A minibinder against the large subunit of bacterial methylmalonyl-CoA mutase

The target sequence, from the mutase large subunit: MQDEKRVRILMAKFGEGYENALVKLALAFRESGFEIIYTETQTPEAIVASAIQEDVDHIGITTLPGARIDDIRRVMQLLDKAGARDIGVTAGGFLSYDDIPKLKEVGIVQFFPMGTTIQELIDWARANIKQTH

The starting binder, 70 residues in three helices: PSEADKKLAKELLPVLKILGKLGGMDEEEVASMVPGIMKEVKDYSPEERQKVLSYLQEVAKERQEKNARQ

Computed backbone of the complex, before any changes:
Amino acid sequence: MQDEKRVRILMAKFGEGYENALVKLALAFRESGFEIIYTETQTPEAIVASAIQEDVDHIGITTLPGARIDDIRRVMQLLDKAGARDIGVTAGGFLSYDDIPKLKEVGIVQFFPMGTTIQELIDWARANIKQTH
Amino acid sequence: PSEADKKLAKELLPVLKILGKLGGMDEEEVASMVPGIMKEVKDYSPEERQKVLSYLQEVAKERQEKNARQ
């Protein structure tokens, strides 16, 4: 089957809410040819453990009110510690104004502010996320 | 909630509706963000709160202008 080698993305979130929008996002990504593993709000440790167990190519994190840059930094630290640096991380949504300038130093591939459309996210993912097996 | 808190929440809502709709959120999800943002900024000075609102307003304006050029 020529489509059995799909890019696998773990969709996670920090903060509460956005459940209906995440379902829409996951469906749109699946319709575009991605495999999506969705988790509810979880700790950085659980997110990284899931990413490794599911052998994902990428982690996409939705940030909601309450999310802090330290949680994203911990995800990056845990990936590095596990030798899983080939798993890229993007984040997007609402992040505390104080934390936005700090994003460059945490090592995520890209941040998507509120108002980024689902199609923009799909287009970026097609161009930038590759299978890493 | 203080009168300043009520004013900020009222000013946030239309901005969040613009941004949330573009990202696929329904109105209930957008409305639920307001209390969370108010909690995040509860210890901010009035000036810092205005910076947050102005940032979101600027992002929303840029997104609306981009859509108008389609």
């Amino acid at each position: 089957m020529q489509d059995e080698k799909r890019v696998r993305i773990l969709m996670a979130k920090f903060g509460e809410g956005y459940e209906n929008a995440l379902v829409k996002l996951a469906l749109a990504f699946r319709e575009s040819g991605f495999e999506i593993i969705y988790t509810e709000t979880q700790t950085p440790e659980a997110i990284v453990a899931s990413a490794i167990q599911e052998d994902v190519d990428h982690i996409g994190i939705t940030t909601l009110p309450g999310a802090r840059i330290d949680d994203i930094r911990r995800v990056m630290q845990l990936l590095d510690k596990a030798g899983a640096r080939d798993i890229g991380v993007t984040a997007g949504g609402f992040l505390s104004y104080d934390d936005i300038p700090k994003l460059k130093e945490v090592g995520i591939v890209q941040f998507f502010p509120m108002g980024t459309t689902i199609q923009e996210l799909i287009d970026w993912a097609r161009a930038n996320i590759k299978q890493t097996h | 909630p203080s009168e300043a808190d009520k004013k900020l929440a009222k000013e946030l809502l239309p901005v969040l509706k613009i941004l949330g709709k573009l990202g696929g959120m329904d109105e209930e999800e957008v409305a639920s963000m307001v209390p969370g943002i108010m909690k995040e900024v509860k210890d901010y000075s009035p000036e810092e709160r205005q910076k947050v609102l102005s940032y979101l307003q600027e992002v929303a304006k840029e997104r609306q202008e981009k859509n108008a050029r389609q």

At the site, target Pro65, Phe94, Met114 and Gly115 form a largely nonpolar patch, covered by binder Leu16, Leu19, Leu22, Met33 and Ile37. To one side, binder Glu29 meets the target backbone from Glu19 to Ala21. The binder's third helix runs from target Tyr97 and Ile100 toward Glu120. All structures and outcomes here are computed predictions, plausible but untested by experiment. Each mutant is compared with the reference, the best design so far.

1. Predicted affinity for the Leu16Glu mutant drops sharply. Leu16, in the first helix, rests against target Met114, and with glutamate there the binder has no reliable placement. The likely cost is burying a charge against a nonpolar side chain.

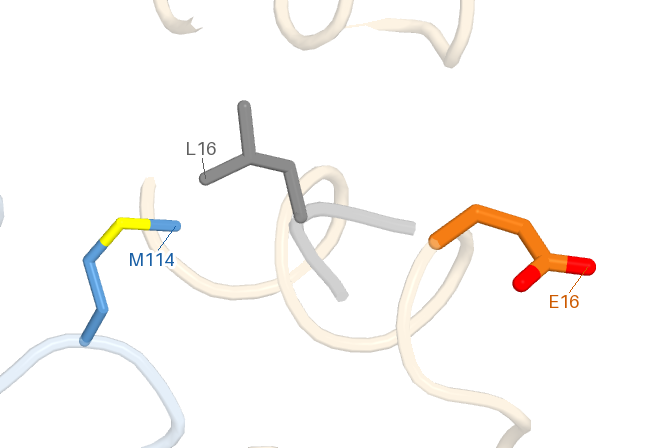
Leu16Glu laid onto the earlier pose, with the old side chain gray, the new one orange and target Met114 blue. Dashes in these pictures mark polar contacts in a single prediction; the description keeps to bonds found in a majority of the models.

2. For Met25Lys + Met33Trp, the computed verdict on binding is strongly unfavorable. Loop residue Met25 lies against target Tyr18, while Met33 in the second helix spans target Pro65, Phe94 and Met114. No convincing complex forms, and the new charge, the bulky indole or both could be responsible.

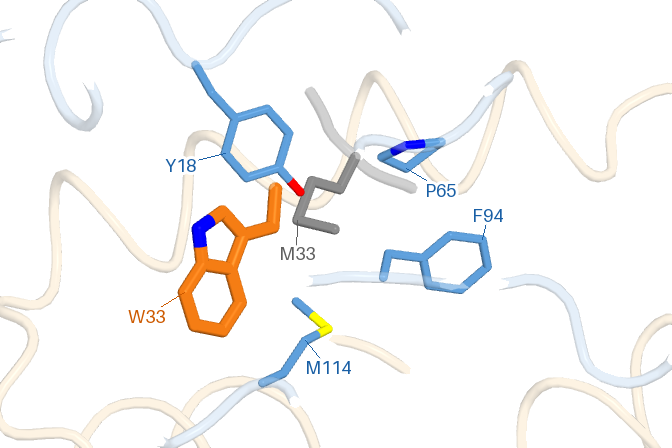
Met33Trp with target Tyr18, Pro65, Phe94 and Met114.

3. Introduce Arg63Gln and you get an improvement in predicted binding. In the third helix, arginine hydrogen-bonds to the backbone of target Gly115 and pairs with target Glu120. Glutamine keeps only the packing against Gly115, and binder Tyr44 loses its hydrogen bond to target Ser96. These contacts do not explain the gain, but the mutant becomes the reference.

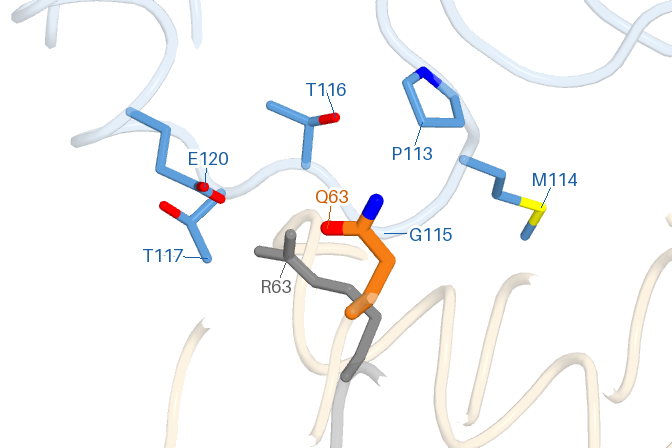
Arg63Gln with target Pro113 through Thr117 and Glu120.

4. Swapped into the reference, Leu16Val + Glu29Ala severely impairs modelled binding. The shorter valine hardly reaches target Met114. Alanine still meets target Tyr18 but gives up the glutamate's packing and backbone hydrogen bonds at target Asn20 and Ala21. A carboxylate suits the exposed amides at the start of a helix, though either substitution could contribute to the loss.

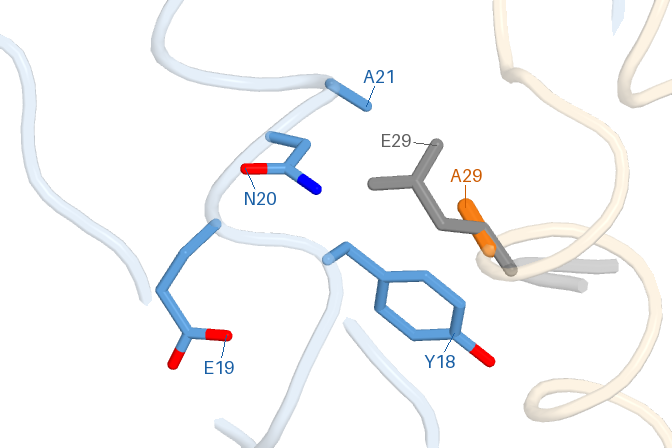
Glu29Ala with target Tyr18, Glu19, Asn20 and Ala21.

5. Expected affinity for Glu40Leu falls steeply. In the reference, this second-helix glutamate only brushes the target around Gly66, Phe94 and Ser96, yet the leucine mutant cannot be placed with confidence. Such light contacts offer little explanation for so large an effect.

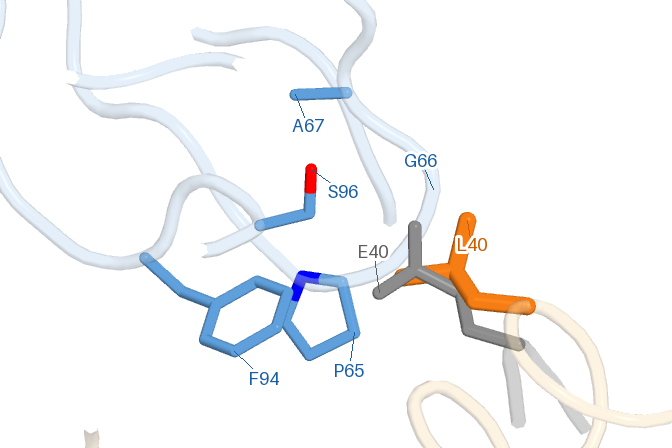
Glu40Leu with target Pro65, Gly66, Ala67, Phe94 and Ser96.

6. Looking at Gly23Gln + Asn67Tyr, the predicted verdict is roughly neutral. Both original residues merely graze the target. Gln23 now hydrogen-bonds to target Tyr18 and the Gly115 backbone and leans on Met114, while Tyr67 bonds to the target's Thr117 backbone and Glu120. Binder Gln63 gains hydrogen bonds too. Perhaps these only repay the cost of removing water from polar groups; the reference stays.

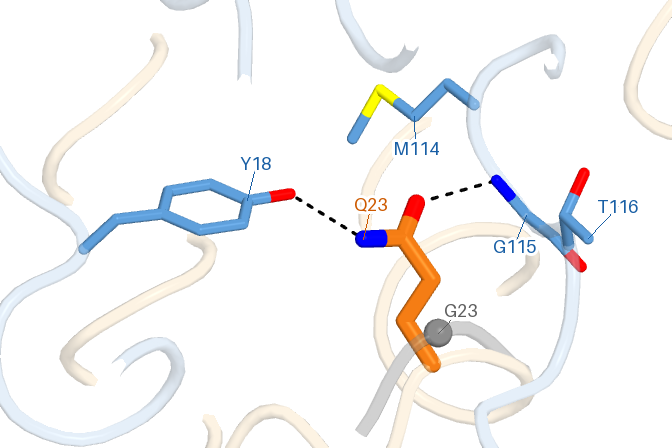
Gly23Gln with target Tyr18, Met114, Gly115 and Thr116.

7. Introduce Ile37Trp and the result is a large decline in computed binding. Ile37 fits against target Pro65 and Phe94, one helical turn from binder Met33. Tryptophan leaves no dependable pose, suggesting too little room for its rings.

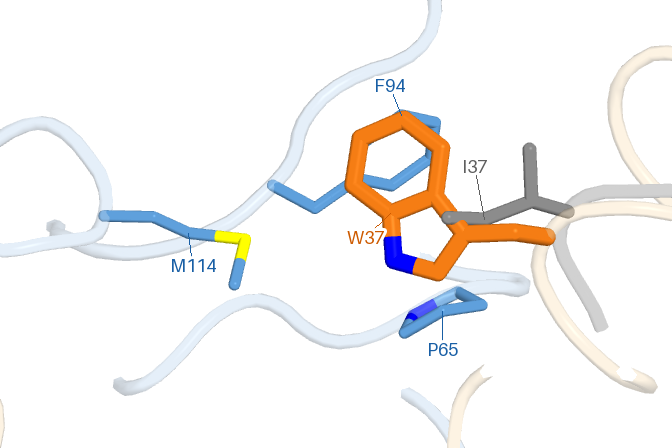
Ile37Trp with target Pro65, Phe94 and Met114.

8. Placed in the reference, Pro14Ala + Asn67His boosts predicted binding. Position 14 makes no lasting target contact before or after, and His67 skims target Thr117 much as asparagine does. Elsewhere, binder Leu56 settles against target Phe94, and Gln63 hydrogen-bonds to target Thr116 and the Met114 backbone. Removing a proline may regularize the first helix, although this pair cannot establish that. Both substitutions are carried forward.

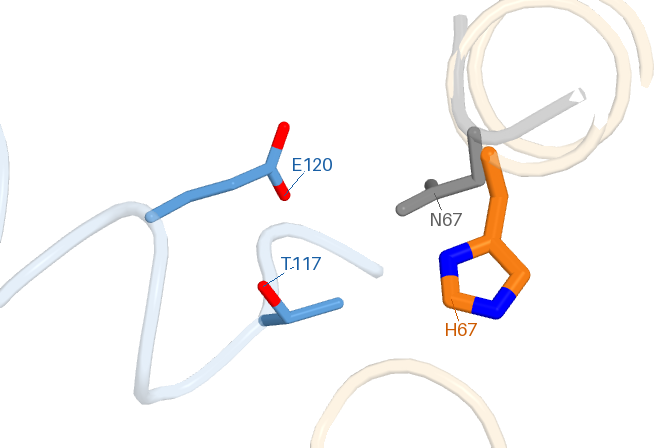
Asn67His with target Thr117 and Glu120.

9. Predicted affinity for Leu19Phe + Ile37Glu goes far down. Leu19 covers target Met114 and Gly115, and Ile37 covers target Pro65 and Phe94. The mutant finds no well-defined binding position. A rigid ring may crowd the first spot, or a carboxylate may be poorly solvated in the second.

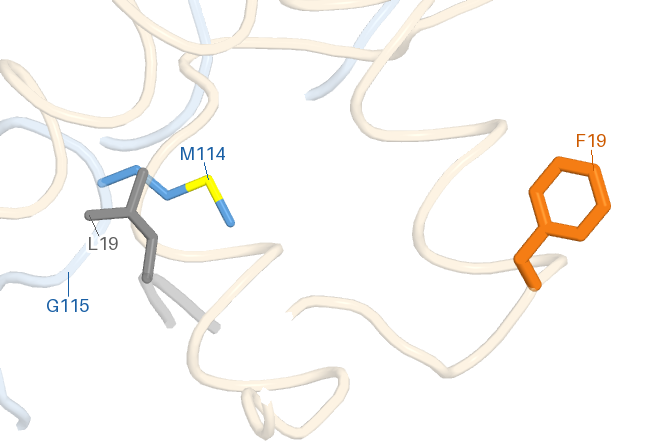
Leu19Phe laid onto the earlier pose, with target Met114 and Gly115.

10. For Met33Ile + Lys66Phe, the modelled verdict is strongly unfavorable. Isoleucine keeps target Pro65 and Met114 but loses Phe94, which the longer methionine reaches. Phe66 lies against target Glu120 without the lysine's salt bridge, and binder Glu29 lets go of target Asn20. Packing and charge pairing suffer together, so neither can be singled out.

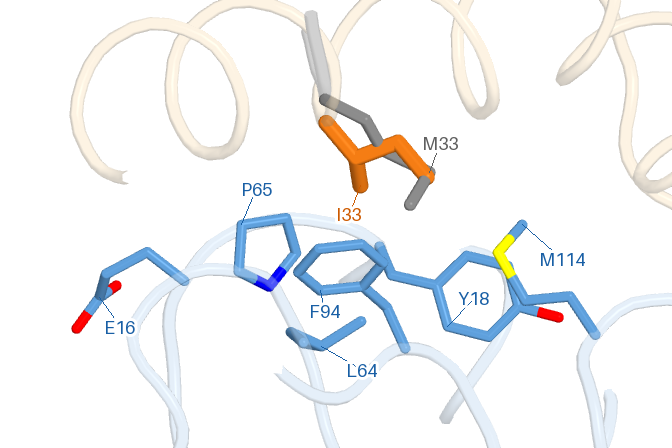
Met33Ile with nearby target residues, including Pro65, Phe94 and Met114.

11. Introduce Leu16Arg and you get a steep decline in expected binding. The leucine's fit against target Met114 gives way to a complex with no trustworthy arrangement. Since both charges fare badly here, the position probably needs a nonpolar side chain.

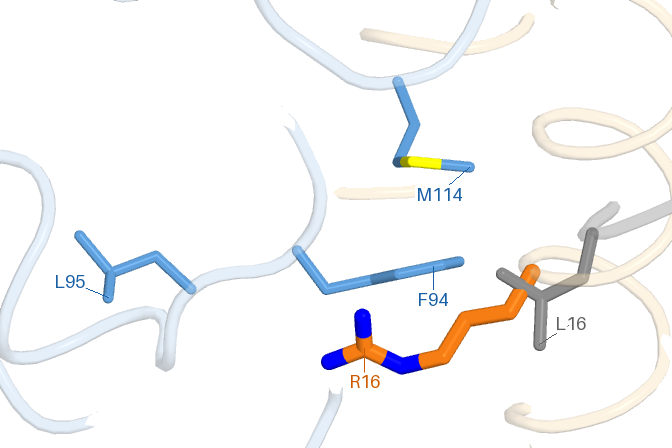
Leu16Arg with target Phe94, Leu95 and Met114.

12. Swapped into the reference, Glu29Asp + Gln63Arg impairs predicted binding. Aspartate, a methylene shorter, holds target Tyr18 and the Ala21 backbone but loses Asn20. Arginine recovers its bonds to target Gly115 and Glu120 at the expense of those to Met114 and Thr116. Binder Glu40 also shifts from target Gly66 to Ser96. The result agrees with the earlier preference for Gln63, though aspartate may share the blame.

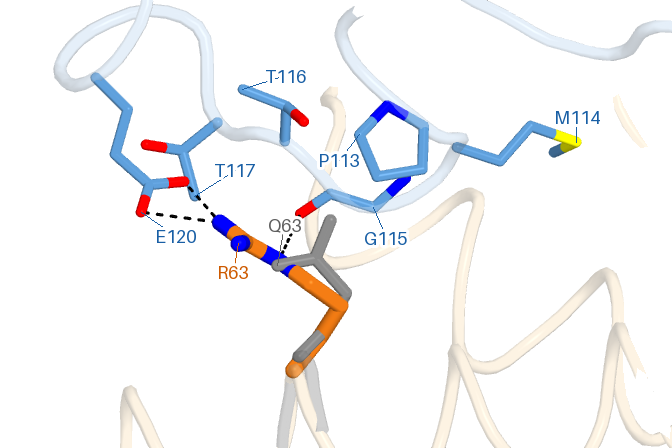
Gln63Arg with target Pro113 through Thr117 and Glu120.

13. Computed affinity for Leu16Val + Glu29Pro stays about the same. Valine again scarcely meets target Met114, and proline retains only target Tyr18. Binder Leu19 and Leu22 slip off target Gly115, while Glu40 gains a salt bridge to target Arg68, packing with Phe94 and a hydrogen bond to Ser96. Those gains may compensate, or proline may suit the start of the second helix. The reference is unchanged, but the Glu29 hydrogen bonds appear dispensable in this setting.

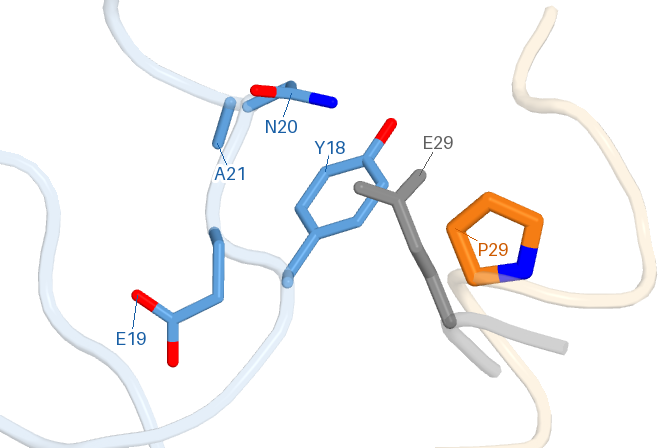
Glu29Pro with target Tyr18, Glu19, Asn20 and Ala21.

14. Looking at Glu40Ala + Arg49Lys, the predicted verdict is unfavorable. Alanine cannot make the glutamate's hydrogen bond to the target Gly66 backbone, and binder Met33 loses touch with target Phe94. Neither residue at position 49 engages the target consistently, so Glu40Ala is the likelier cause, though it is not tested alone.

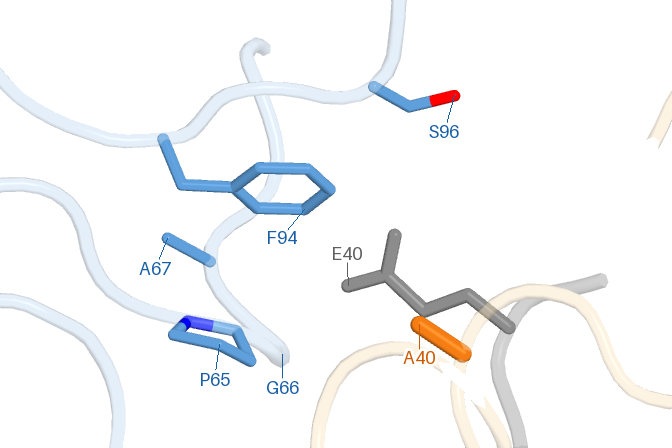
Glu40Ala with target Pro65, Gly66, Ala67, Phe94 and Ser96.

15. Introduce Lys66Glu + His67Asn and modelled binding declines. The salt bridge from position 66 to target Glu120 becomes a close approach of negative charges, presumably repulsive. Position 67 stays in glancing contact with target Thr117. Binder Leu56 also leaves target Phe94, and Gln63 loses its bond to target Met114, undoing contacts gained in mutant 8.

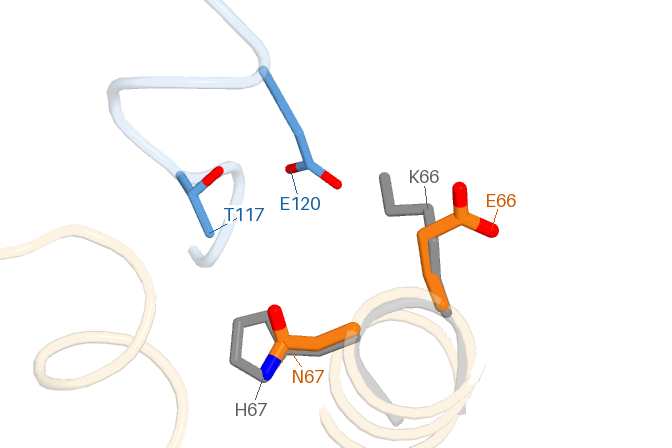
Lys66Glu + His67Asn with target Thr117 and Glu120.

16. Placed in the reference, Asp26Glu + His67Ala boosts computed binding. In the binder's loop, Asp26 only brushes target Asn20, whereas the longer glutamate forms a salt bridge with target Lys24. Binder Ala67 drops the faint contact with target Thr117, while Gln63 adds a bond to the target Pro113 backbone and Lys66 settles against target Glu120. The new ion pair, a closer fit of the third helix or both may help. This becomes the reference.

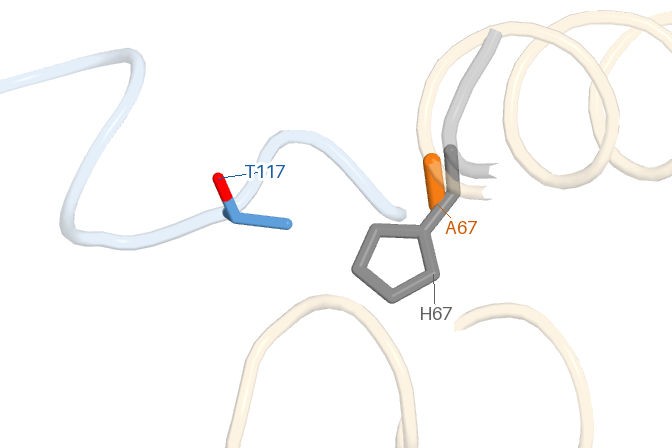
His67Ala with target Thr117.

17. Predicted affinity for Glu29Asp + Glu40Leu goes down. Asp29 loses the backbone hydrogen bonds and keeps only packing against target Ala21. Leu40 trades the bond to target Gly66 for contact with Phe94. Binder Leu19 and Leu22 come off target Gly115, and binder Gly24 releases target Lys24. The new nonpolar contact apparently does not cover these losses.

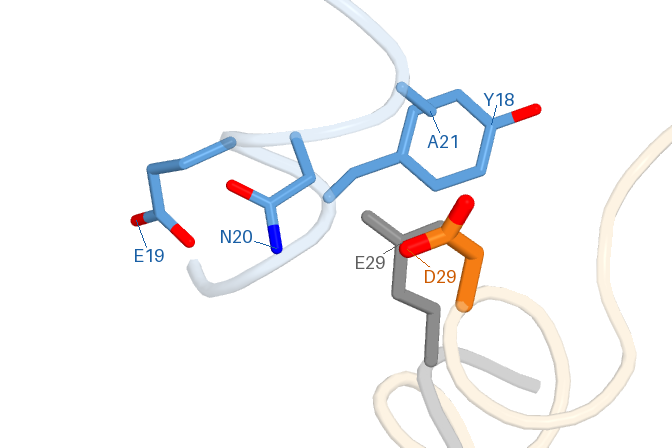
Glu29Asp with target Tyr18, Glu19, Asn20 and Ala21.

18. For Leu19Ala + Glu29Leu, the computed verdict is strongly unfavorable. Alanine removes most of the side chain covering target Met114 and Gly115, and a leucine side chain cannot hydrogen-bond to target Asn20 and Ala21. No credible pose remains, and either change may contribute.

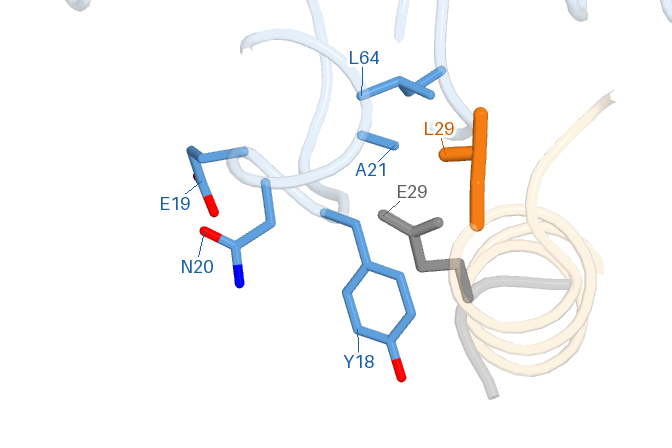
Glu29Leu with target Tyr18 through Ala21 and Leu64.

The best design is mutant 16, which carries Pro14Ala + Asp26Glu + Arg63Gln + Asn67Ala relative to the start and is predicted to bind far better, with a confidently modelled interface.

Its sequence: PSEADKKLAKELLAVLKILGKLGGMEEEEVASMVPGIMKEVKDYSPEERQKVLSYLQEVAKEQQEKAARQ

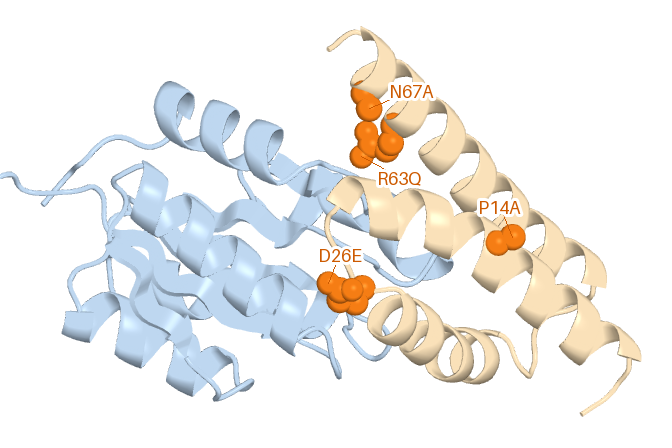
The final complex, with the target pale blue, the binder pale orange and side chains that differ from the start as orange spheres.

The predictions favor a binder that covers target Pro65, Phe94, Met114 and Gly115 with medium-sized nonpolar side chains: leucines at 16, 19 and 22, methionine at 33 and isoleucine at 37. Binder Lys51, Val52 and Tyr55 cover target Tyr97, although they, like Leu22, are never varied.

Around that core, the favored binder residues are polar and have the reach to meet a partner: Gln63 for target Thr116 and the neighboring backbone, Glu40 for the target Gly66 backbone, and Glu29 for target Asn20 and Ala21, with proline tolerated at 29 in one combination. Paired substitutions also support Glu26 opposite target Lys24, Lys66 opposite target Glu120, and alanines at binder positions 14 and 67.

The clearest things to avoid are charge at binder position 16, tryptophan at 37 and leucine at 40. With less certainty, the predictions also disfavor aspartate at 29 and an acid facing target Glu120. Extra hydrogen bonds or salt bridges do not by themselves ensure better predicted binding, so each is best judged by how the rest of the interface sits with it.